Substitutions in a nanobody against a Thorsellia PepSY-family protein

How do you grip a surface where hydrophobic side chains sit among charged ones, along a strand and a neighboring helix? A binder has to cover the greasy parts without leaving polar groups buried and unpaired. That is the problem posed by this target, a peptidase propeptide and YPEB domain-containing protein from Thorsellia. Every structure and binding effect described here is a computational prediction, not a measurement.

Target sequence: MKTQFFPMLLVASLSILLPNTEVFAKKSEQEMVRDAVRRGEILPLKQILELVNAEFDGDIIEIELDEDDDEWVYEIKVLTPQNRILEIEIDARKGRILDVDHK

Starting nanobody: EVKLVESGGGLVQPGGSLRLSCAASGSTSSLFAMGWYRQTPGKQRDLVADITSYGSTYYGDSVKGRFTISRDNTKNTVYLQMNSLKPEDTAVYYCYGRVGRSPDYWGQGTQVTVSS

Predicted complex (target, then binder):
């Protein structure tokens, strides 16, 4: 049975086991991302933003990094000049555009 | 449904070039991306390159700078220009198409052999 896996988005807040979990989770998440970039597991955010700005017109209004089914995924919202929101999913390791959803 | 038909594989010397084509037919407007994977015996398929409906391209590290993916929207056809071929590029190349994150449609594959 292949892992039909729940989206890791539900577990993105994962470093929750310590006192002051909310504050620690935010710091732990930043440290986890920084360590992943340092180990070469994901691309630096700057590279991802350059990709998005090169391929899509508009303003980036939201950025999330989630682990989903053993993959790191940037979820980026862009407000287009037509006042629409694009939700862009990018493989954080490869910098590959996985999906674009129009809102 | 979408049907994918590859062509252009063959035998080529190291340093040579080949151009693969993949023609899509059927409900092609649903495709978000098309591209190629390749597979050598005993190994998993590796993503070689793809191109999205937005024109964004991706290349695997081992082919970046040597391979170029492009598309002809009027023919629903994607091309892979493979230059500076090496023996390690020898594989079956599968055209694929995807609606979302994962491959949804596969061609039958075309053999590329790079040998002296």
């Amino acid at each position: 049975m292949k892992t039909q896996f729940f989206p890791m988005l539900l577990v993105a807040s994962l470093s929750i086991l310590l006192p002051n979990t909310e504050v620690f989770a935010k710091k732990s998440e930043q440290e986890m991302v920084r360590d992943a970039v340092r180990r070469g597991e994901i691309l630096p955010l700057k590279q991802i933003l350059e990709l998005v700005n090169a391929e899509f017109d508009g303003d980036i209004i939201e950025i999330e990094l989630d682990e989903d089914d053993d993959e790191w995924v940037y979820e980026i919202k862009v407000l287009t000049p037509q006042n629409r929101i694009l939700e862009i999913e990018i493989d954080a390791r490869k910098g590959r555009i996985l999906d674009v959803d129009h809102k | 449904e979408v049907k994918l038909v590859e062509s252009g594989g063959g035998l080529v010397q190291p340093g040579g070039s080949l151009r693969l084509s993949c023609a899509a037919s059927g409900s092609t407007s649903s495709l978000f991306a098309m591209g190629w994977y390749r597979q050598t015996p005993g190994k998993q398929r590796d993503l070689v390159a793809d191109i999205t409906s937005y024109g964004s391209t991706y290349y695997g590290d081992s082919v970046k700078g040597r391979f170029t993916i492009s598309r002809d929207n009027t023919k629903n056809t994607v091309y892979l220009q493979m230059n500076s071929l090496k023996p390690e590029d020898t594989a079956v190349y599968y055209c694929y198409g995807r609606v979302g994150r994962s491959p949804d449609y596969w061609g039958q594959g075309t053999q590329v052999t790079v040998s002296s």

Numbering runs sequentially along each chain, without an antibody numbering scheme. Each mutant is compared with the parent, meaning the best design so far.

1. D50H replaces a CDR2 aspartate that forms a salt bridge with target R96. The substitution makes predicted binding much weaker, and the parent stays. No reliable pose emerges, plausibly because a mostly neutral histidine cannot balance the arginine's charge.

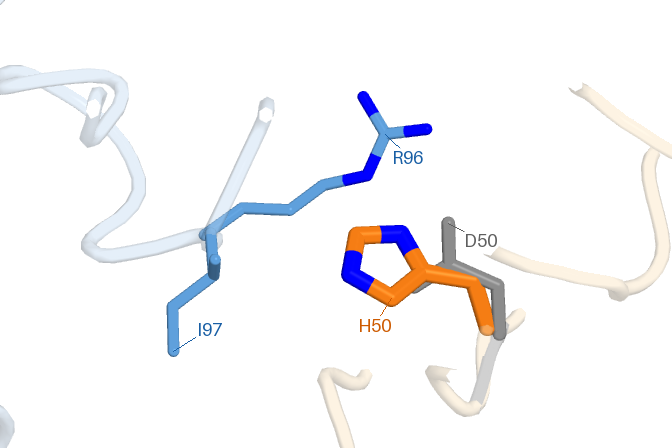
D50H overlaid on the parent's pose, with the old side chain gray, the new one orange, and target R96 and I97 blue. Dashes in these pictures mark polar contacts in a single prediction; the text counts only contacts that most of the models share.

2. Y96H changes a CDR3 tyrosine that hydrogen-bonds to target R96. Applied to the parent, it is about binding-neutral in the model and is not kept. Histidine only grazes the arginine, suggesting that this hydrogen bond contributes little.

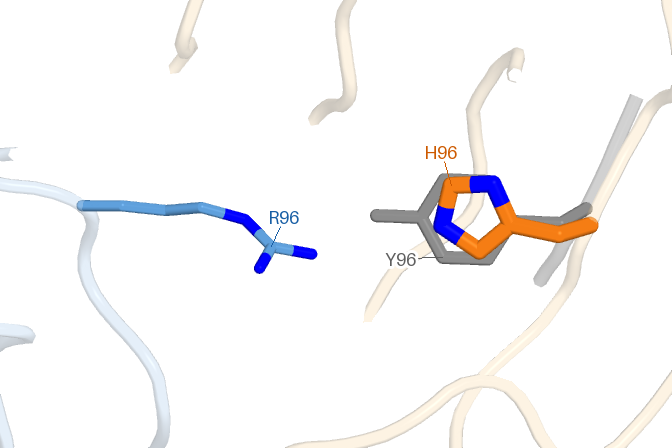
Y96H beside target R96.

3. Y58D swaps out a CDR2 ring lying against target K94 and R96. Given Y58D, the mutant is expected to fall far short of the parent in binding, so it is dropped. Its placement is uncertain. An acid looks sensible beside two bases, but their long aliphatic stems probably prefer a broad ring.

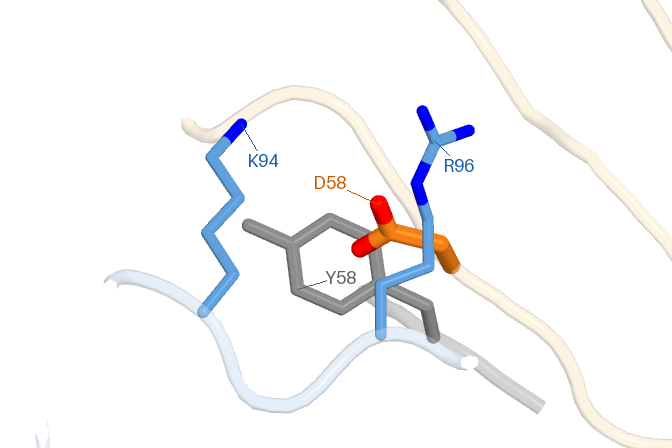
Y58D near target K94 and R96.

4. Y96F removes just the hydroxyl through which the binder's tyrosine bonds to target R96. Predicted engagement of the target persists essentially unchanged, and the parent stays. Phenylalanine makes little contact with the arginine, so again the bond looks dispensable.

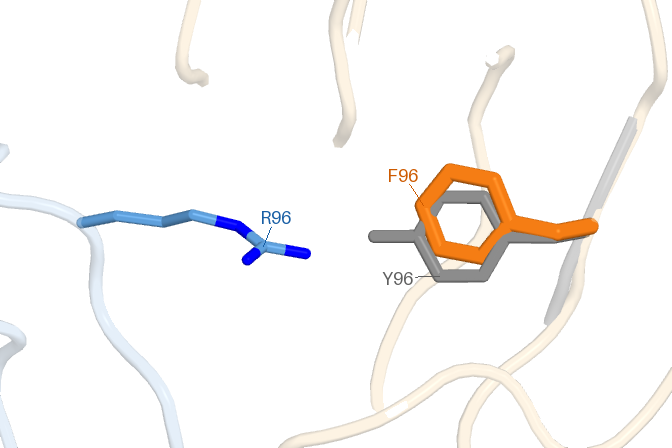
Y96F beside target R96.

5. T52Y enlarges a CDR2 residue that only brushes target I97. It makes predicted binding much stronger, and this mutant becomes the parent. The tyrosine rests on I97 and hydrogen-bonds to its backbone, apparently reaching a strand that threonine was too short to use. Binder Y54 also gains a hydrogen bond to target E55 while losing target V100 and H102.

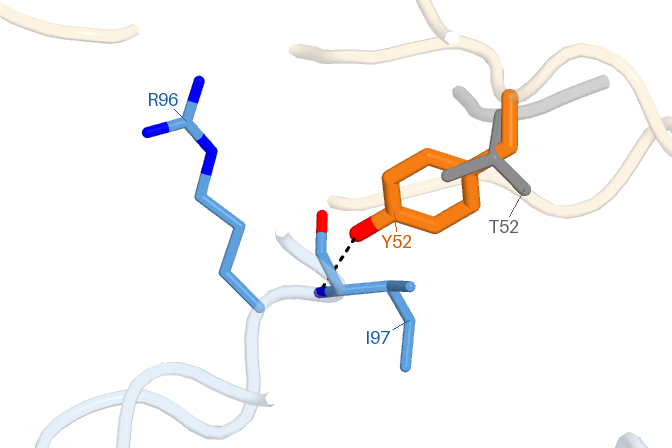
T52Y with target R96 and I97.

6. S56T adds a methyl group to a CDR2 serine that scarcely reaches target E55. Applied to the parent, it is predicted to disfavor binding and is set aside. The threonine does contact target L51 and A54, and it hydrogen-bonds to E55, as do nearby binder backbone groups. However, binder Y54 loses its earlier bond to E55 and its contact with target F56, and binder R101 leaves target V73. The rearrangement may cost more than it earns.

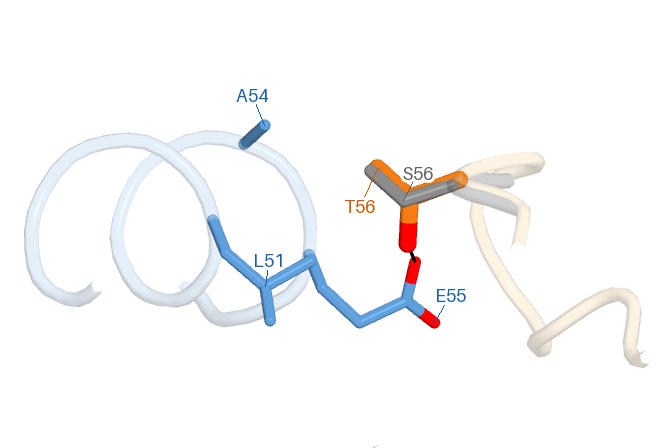
S56T with target L51, A54 and E55, the parent overlaid on the mutant's pose.

7. Y58W alters the binder ring that covers target K94 and R96. Given Y58W, the mutant is expected to surpass the parent in binding, and it takes over. Tryptophan keeps both contacts and adds a hydrogen bond to the K94 backbone. The indole probably suits this spot by combining a wide face with an NH donor.

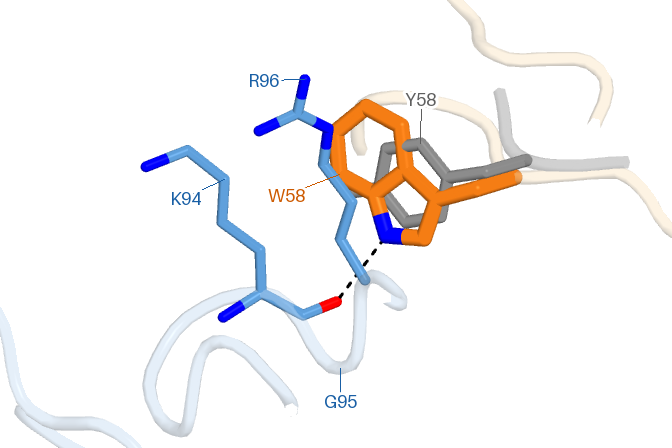
Y58W with target K94, G95 and R96.

8. R101H replaces a CDR3 arginine that, in this parent, touches target V73 and L98 and forms salt bridges with E75 and E89. Computed engagement remains about the same, so the parent stays. Histidine retains L98 and hydrogen-bonds to target E71 and E89, while binder Y96 loses its bond to target R96. These exposed salt bridges seem replaceable.

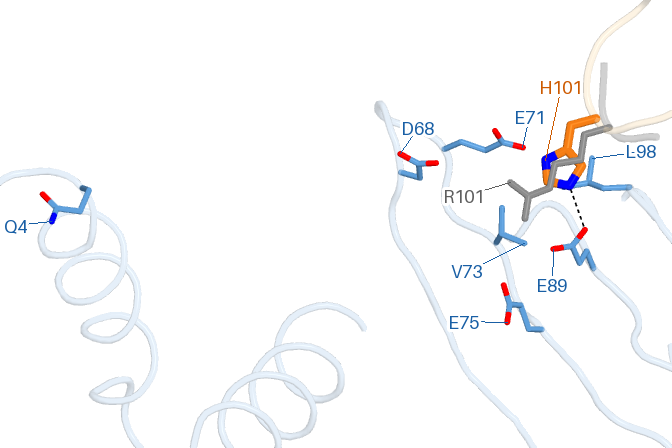
R101H among target Q4, D68, E71, V73, E75, E89 and L98.

9. F32Y+Y52F+Y54F+G100R changes all three CDRs. In the parent, F32 lies along target I97 through V100, Y52 contacts I97 and bonds to its backbone, Y54 bonds to E55 and touches F56, and G100 skims L98. The combination makes predicted binding much weaker and is discarded. No dependable pose results. Losing two hydrogen-bonding hydroxyls could contribute, but the substitutions cannot be judged separately here.

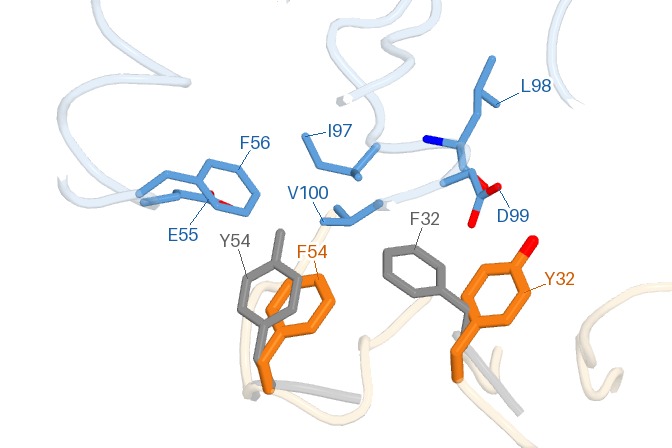
F32Y and Y54F overlaid on the parent's pose, with target E55, F56 and I97 through V100.

10. Y96K puts lysine in place of the binder tyrosine bonded to target R96. Applied to the parent, it strongly disfavors modelled binding and is not kept. The model finds no convincing arrangement. Since histidine and phenylalanine are tolerated, the likely trouble is positive charge near the arginine, or loss of the ring.

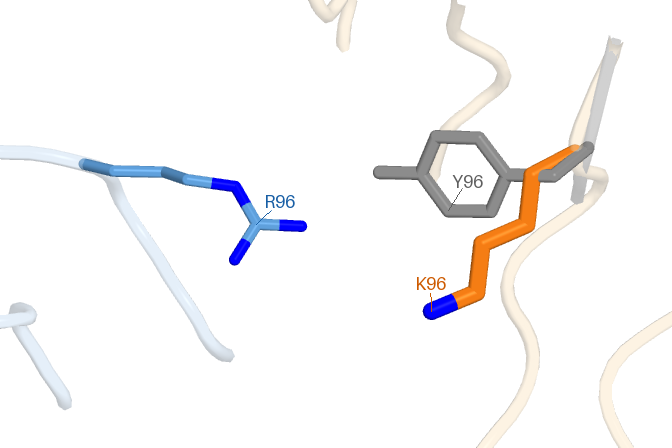
Y96K overlaid on the parent's pose beside target R96.

11. W58M replaces the indole that covers target K94 and R96 and bonds to the K94 backbone. Given W58M, the mutant is expected to bind far less well than the parent, which stays. The pose is unresolved. Hydrophobicity alone seems insufficient, as methionine offers neither a flat face nor a donor.

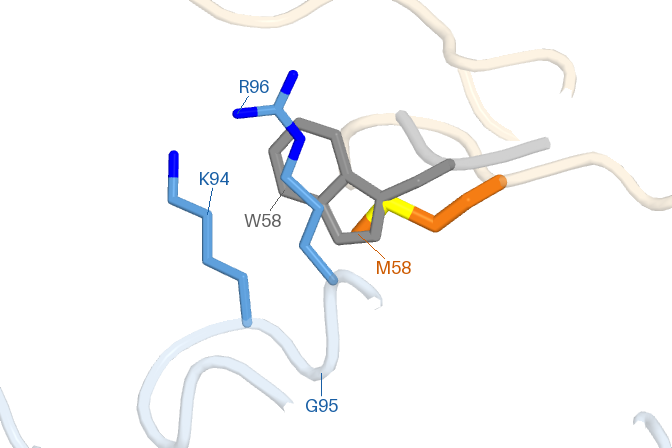
W58M near target K94, G95 and R96.

12. F32L+Y54G+S56T+R101H alters four binder positions. In the parent, F32 spans target I97 through V100, Y54 meets E55 and F56, S56 hardly reaches E55, and R101 contacts V73, E75, E89 and L98. Predicted engagement intensifies, making this the new parent. Binder L32 keeps target I97, D99 and V100, while H101 touches target L98 and pairs with it backbone to backbone. The backbone of binder S53, G54, G55 and T56 now hydrogen-bonds to target E55. The T56 side chain bonds there too and touches target A54, and binder Y52 leans on E55. S56T is unfavorable alone, so perhaps removing the bulky Y54 lets the loop settle around the glutamate, though no single substitution can take the credit.

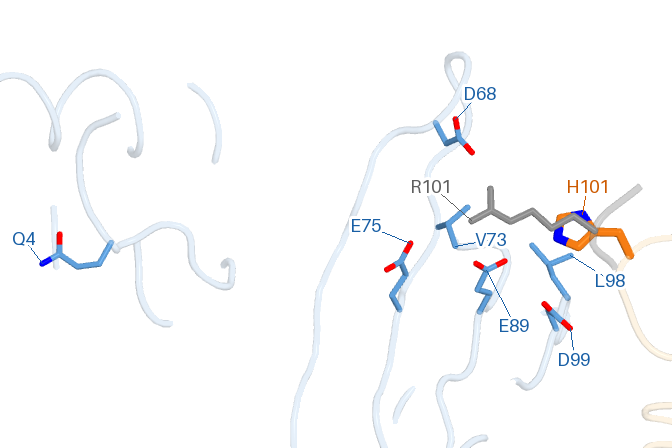
R101H with target Q4, D68, V73, E75, E89, L98 and D99.

13. Y52H+S53N+G54N+V99T falls mostly in CDR2. Binder Y52 contacts target E55 and I97, S53 and G54 bond to E55 through their backbones, and V99 grazes target D99. The set makes predicted binding much weaker and is dropped. The pose shifts: binder H52 bonds to target D99, N54 meets target V100, and N53 and T99 have no lasting partners. Binder G55 also loses E55. Disruption of the network around that glutamate is a plausible cause.

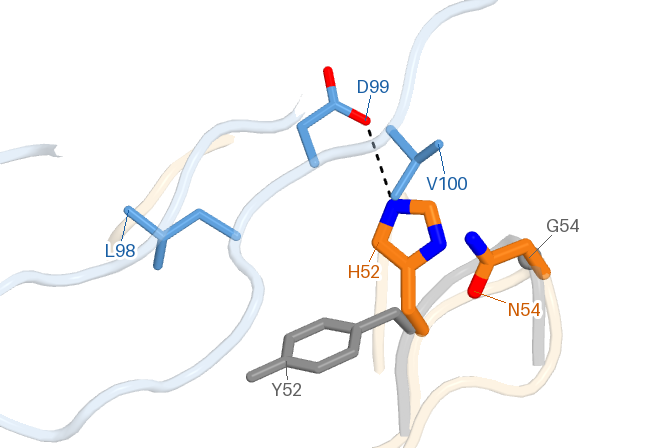
Y52H and G54N with target L98, D99 and V100, the parent overlaid on the mutant's pose.

14. Y52P+S53T+Y96D+R98G affects CDR2 and CDR3. Binder Y52 and S53 hold target I97 and E55, Y96 bonds to target R96, and R98 bonds to the target backbone at I97 and L98 despite lying near R96's like charge. Applied to the parent, the set strongly disfavors computed binding and is not kept. No credible pose remains. Two side chains that bond to the strand disappear together, which may explain it, but neither is isolated here.

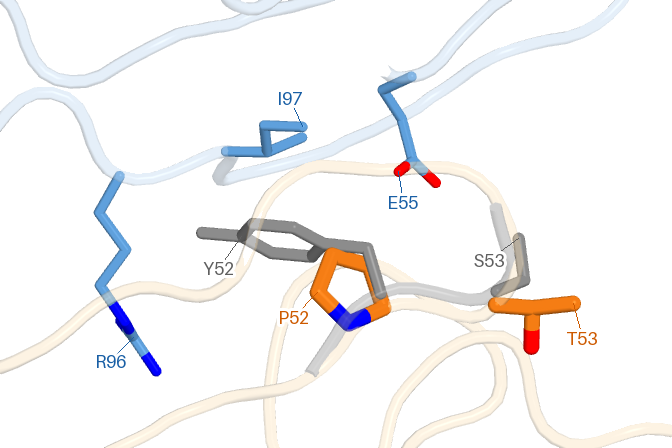
Y52P and S53T overlaid on the parent's pose, with target E55, R96 and I97.

15. Y52F removes only the hydroxyl from the binder ring that touches target E55 and I97 and bonds to the I97 backbone. Given Y52F, the mutant is expected to fall far short of the parent in binding, so tyrosine stays. Phenylalanine touches more target residues, adding F56 and V100, but the bond to I97 vanishes, along with those from binder S53 and G55 to E55. The hydroxyl probably holds the loop in register.

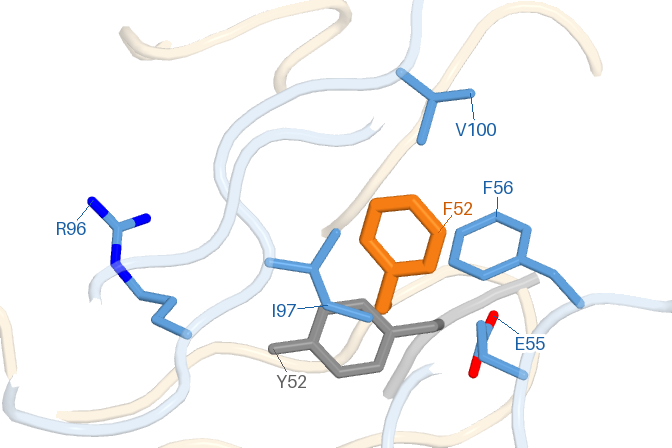
Y52F with target E55, F56, R96, I97 and V100.

16. W58R exchanges the binder tryptophan on target K94 and R96 for arginine. Predicted engagement wanes sharply, and the parent stays. No trustworthy pose appears. Arginine can donate hydrogen bonds, but it removes the aromatic face and probably repels both basic neighbors.

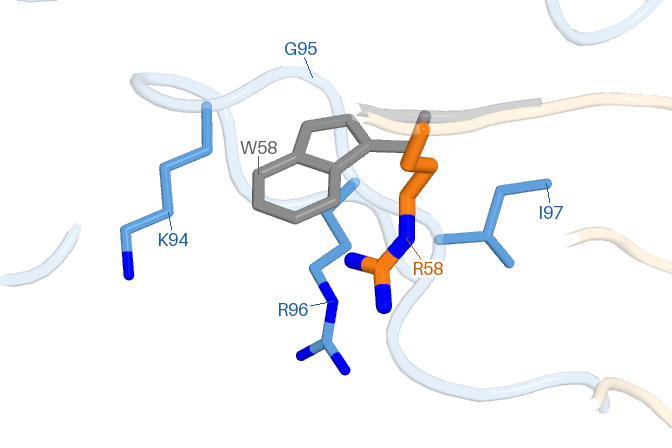
W58R overlaid on the parent's pose, with target K94 through I97.

The best design overall is mutant 12, carrying F32L+T52Y+Y54G+S56T+Y58W+R101H. It has a confidently modelled interface and is predicted to bind far better than the starting nanobody.

Final sequence: EVKLVESGGGLVQPGGSLRLSCAASGSTSSLLAMGWYRQTPGKQRDLVADIYSGGTTWYGDSVKGRFTISRDNTKNTVYLQMNSLKPEDTAVYYCYGRVGHSPDYWGQGTQVTVSS

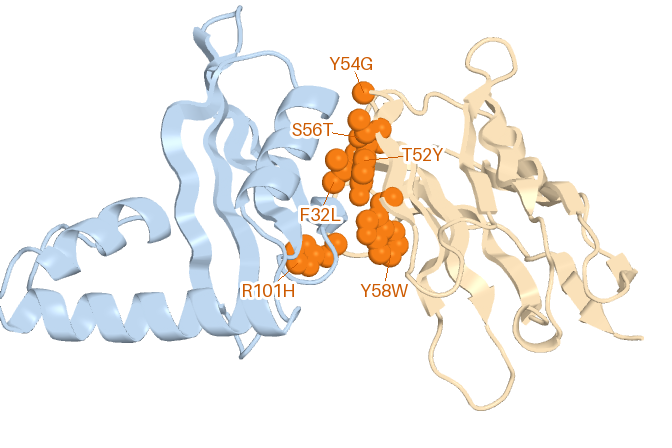
The final complex, with the target pale blue, the binder pale orange, and side chains that differ from the start as orange spheres.

So what does this target want? The predictions favor a binder that follows the target's K94 to V100 stretch and cups helical E55. The clearest preferences are binder D50 to pair with target R96, tyrosine at binder 52 to bond to the target's I97 backbone, and an aromatic at binder 58, preferably tryptophan, over target K94 and R96. Binder G54 and T56 are favored as part of a combination that also includes L32 and H101. Binder R98 bonds to the target backbone, although its contribution is never tested alone. There is more freedom at binder 96, which accepts tyrosine, phenylalanine or histidine, and at binder 101, which accepts arginine or histidine.

The predictions argue against histidine at binder 50, losing the hydroxyl at 52, non-aromatic residues at 58, and new positive charge beside target R96. Extra contacts are a poor guide if they displace well-placed hydrogen bonds.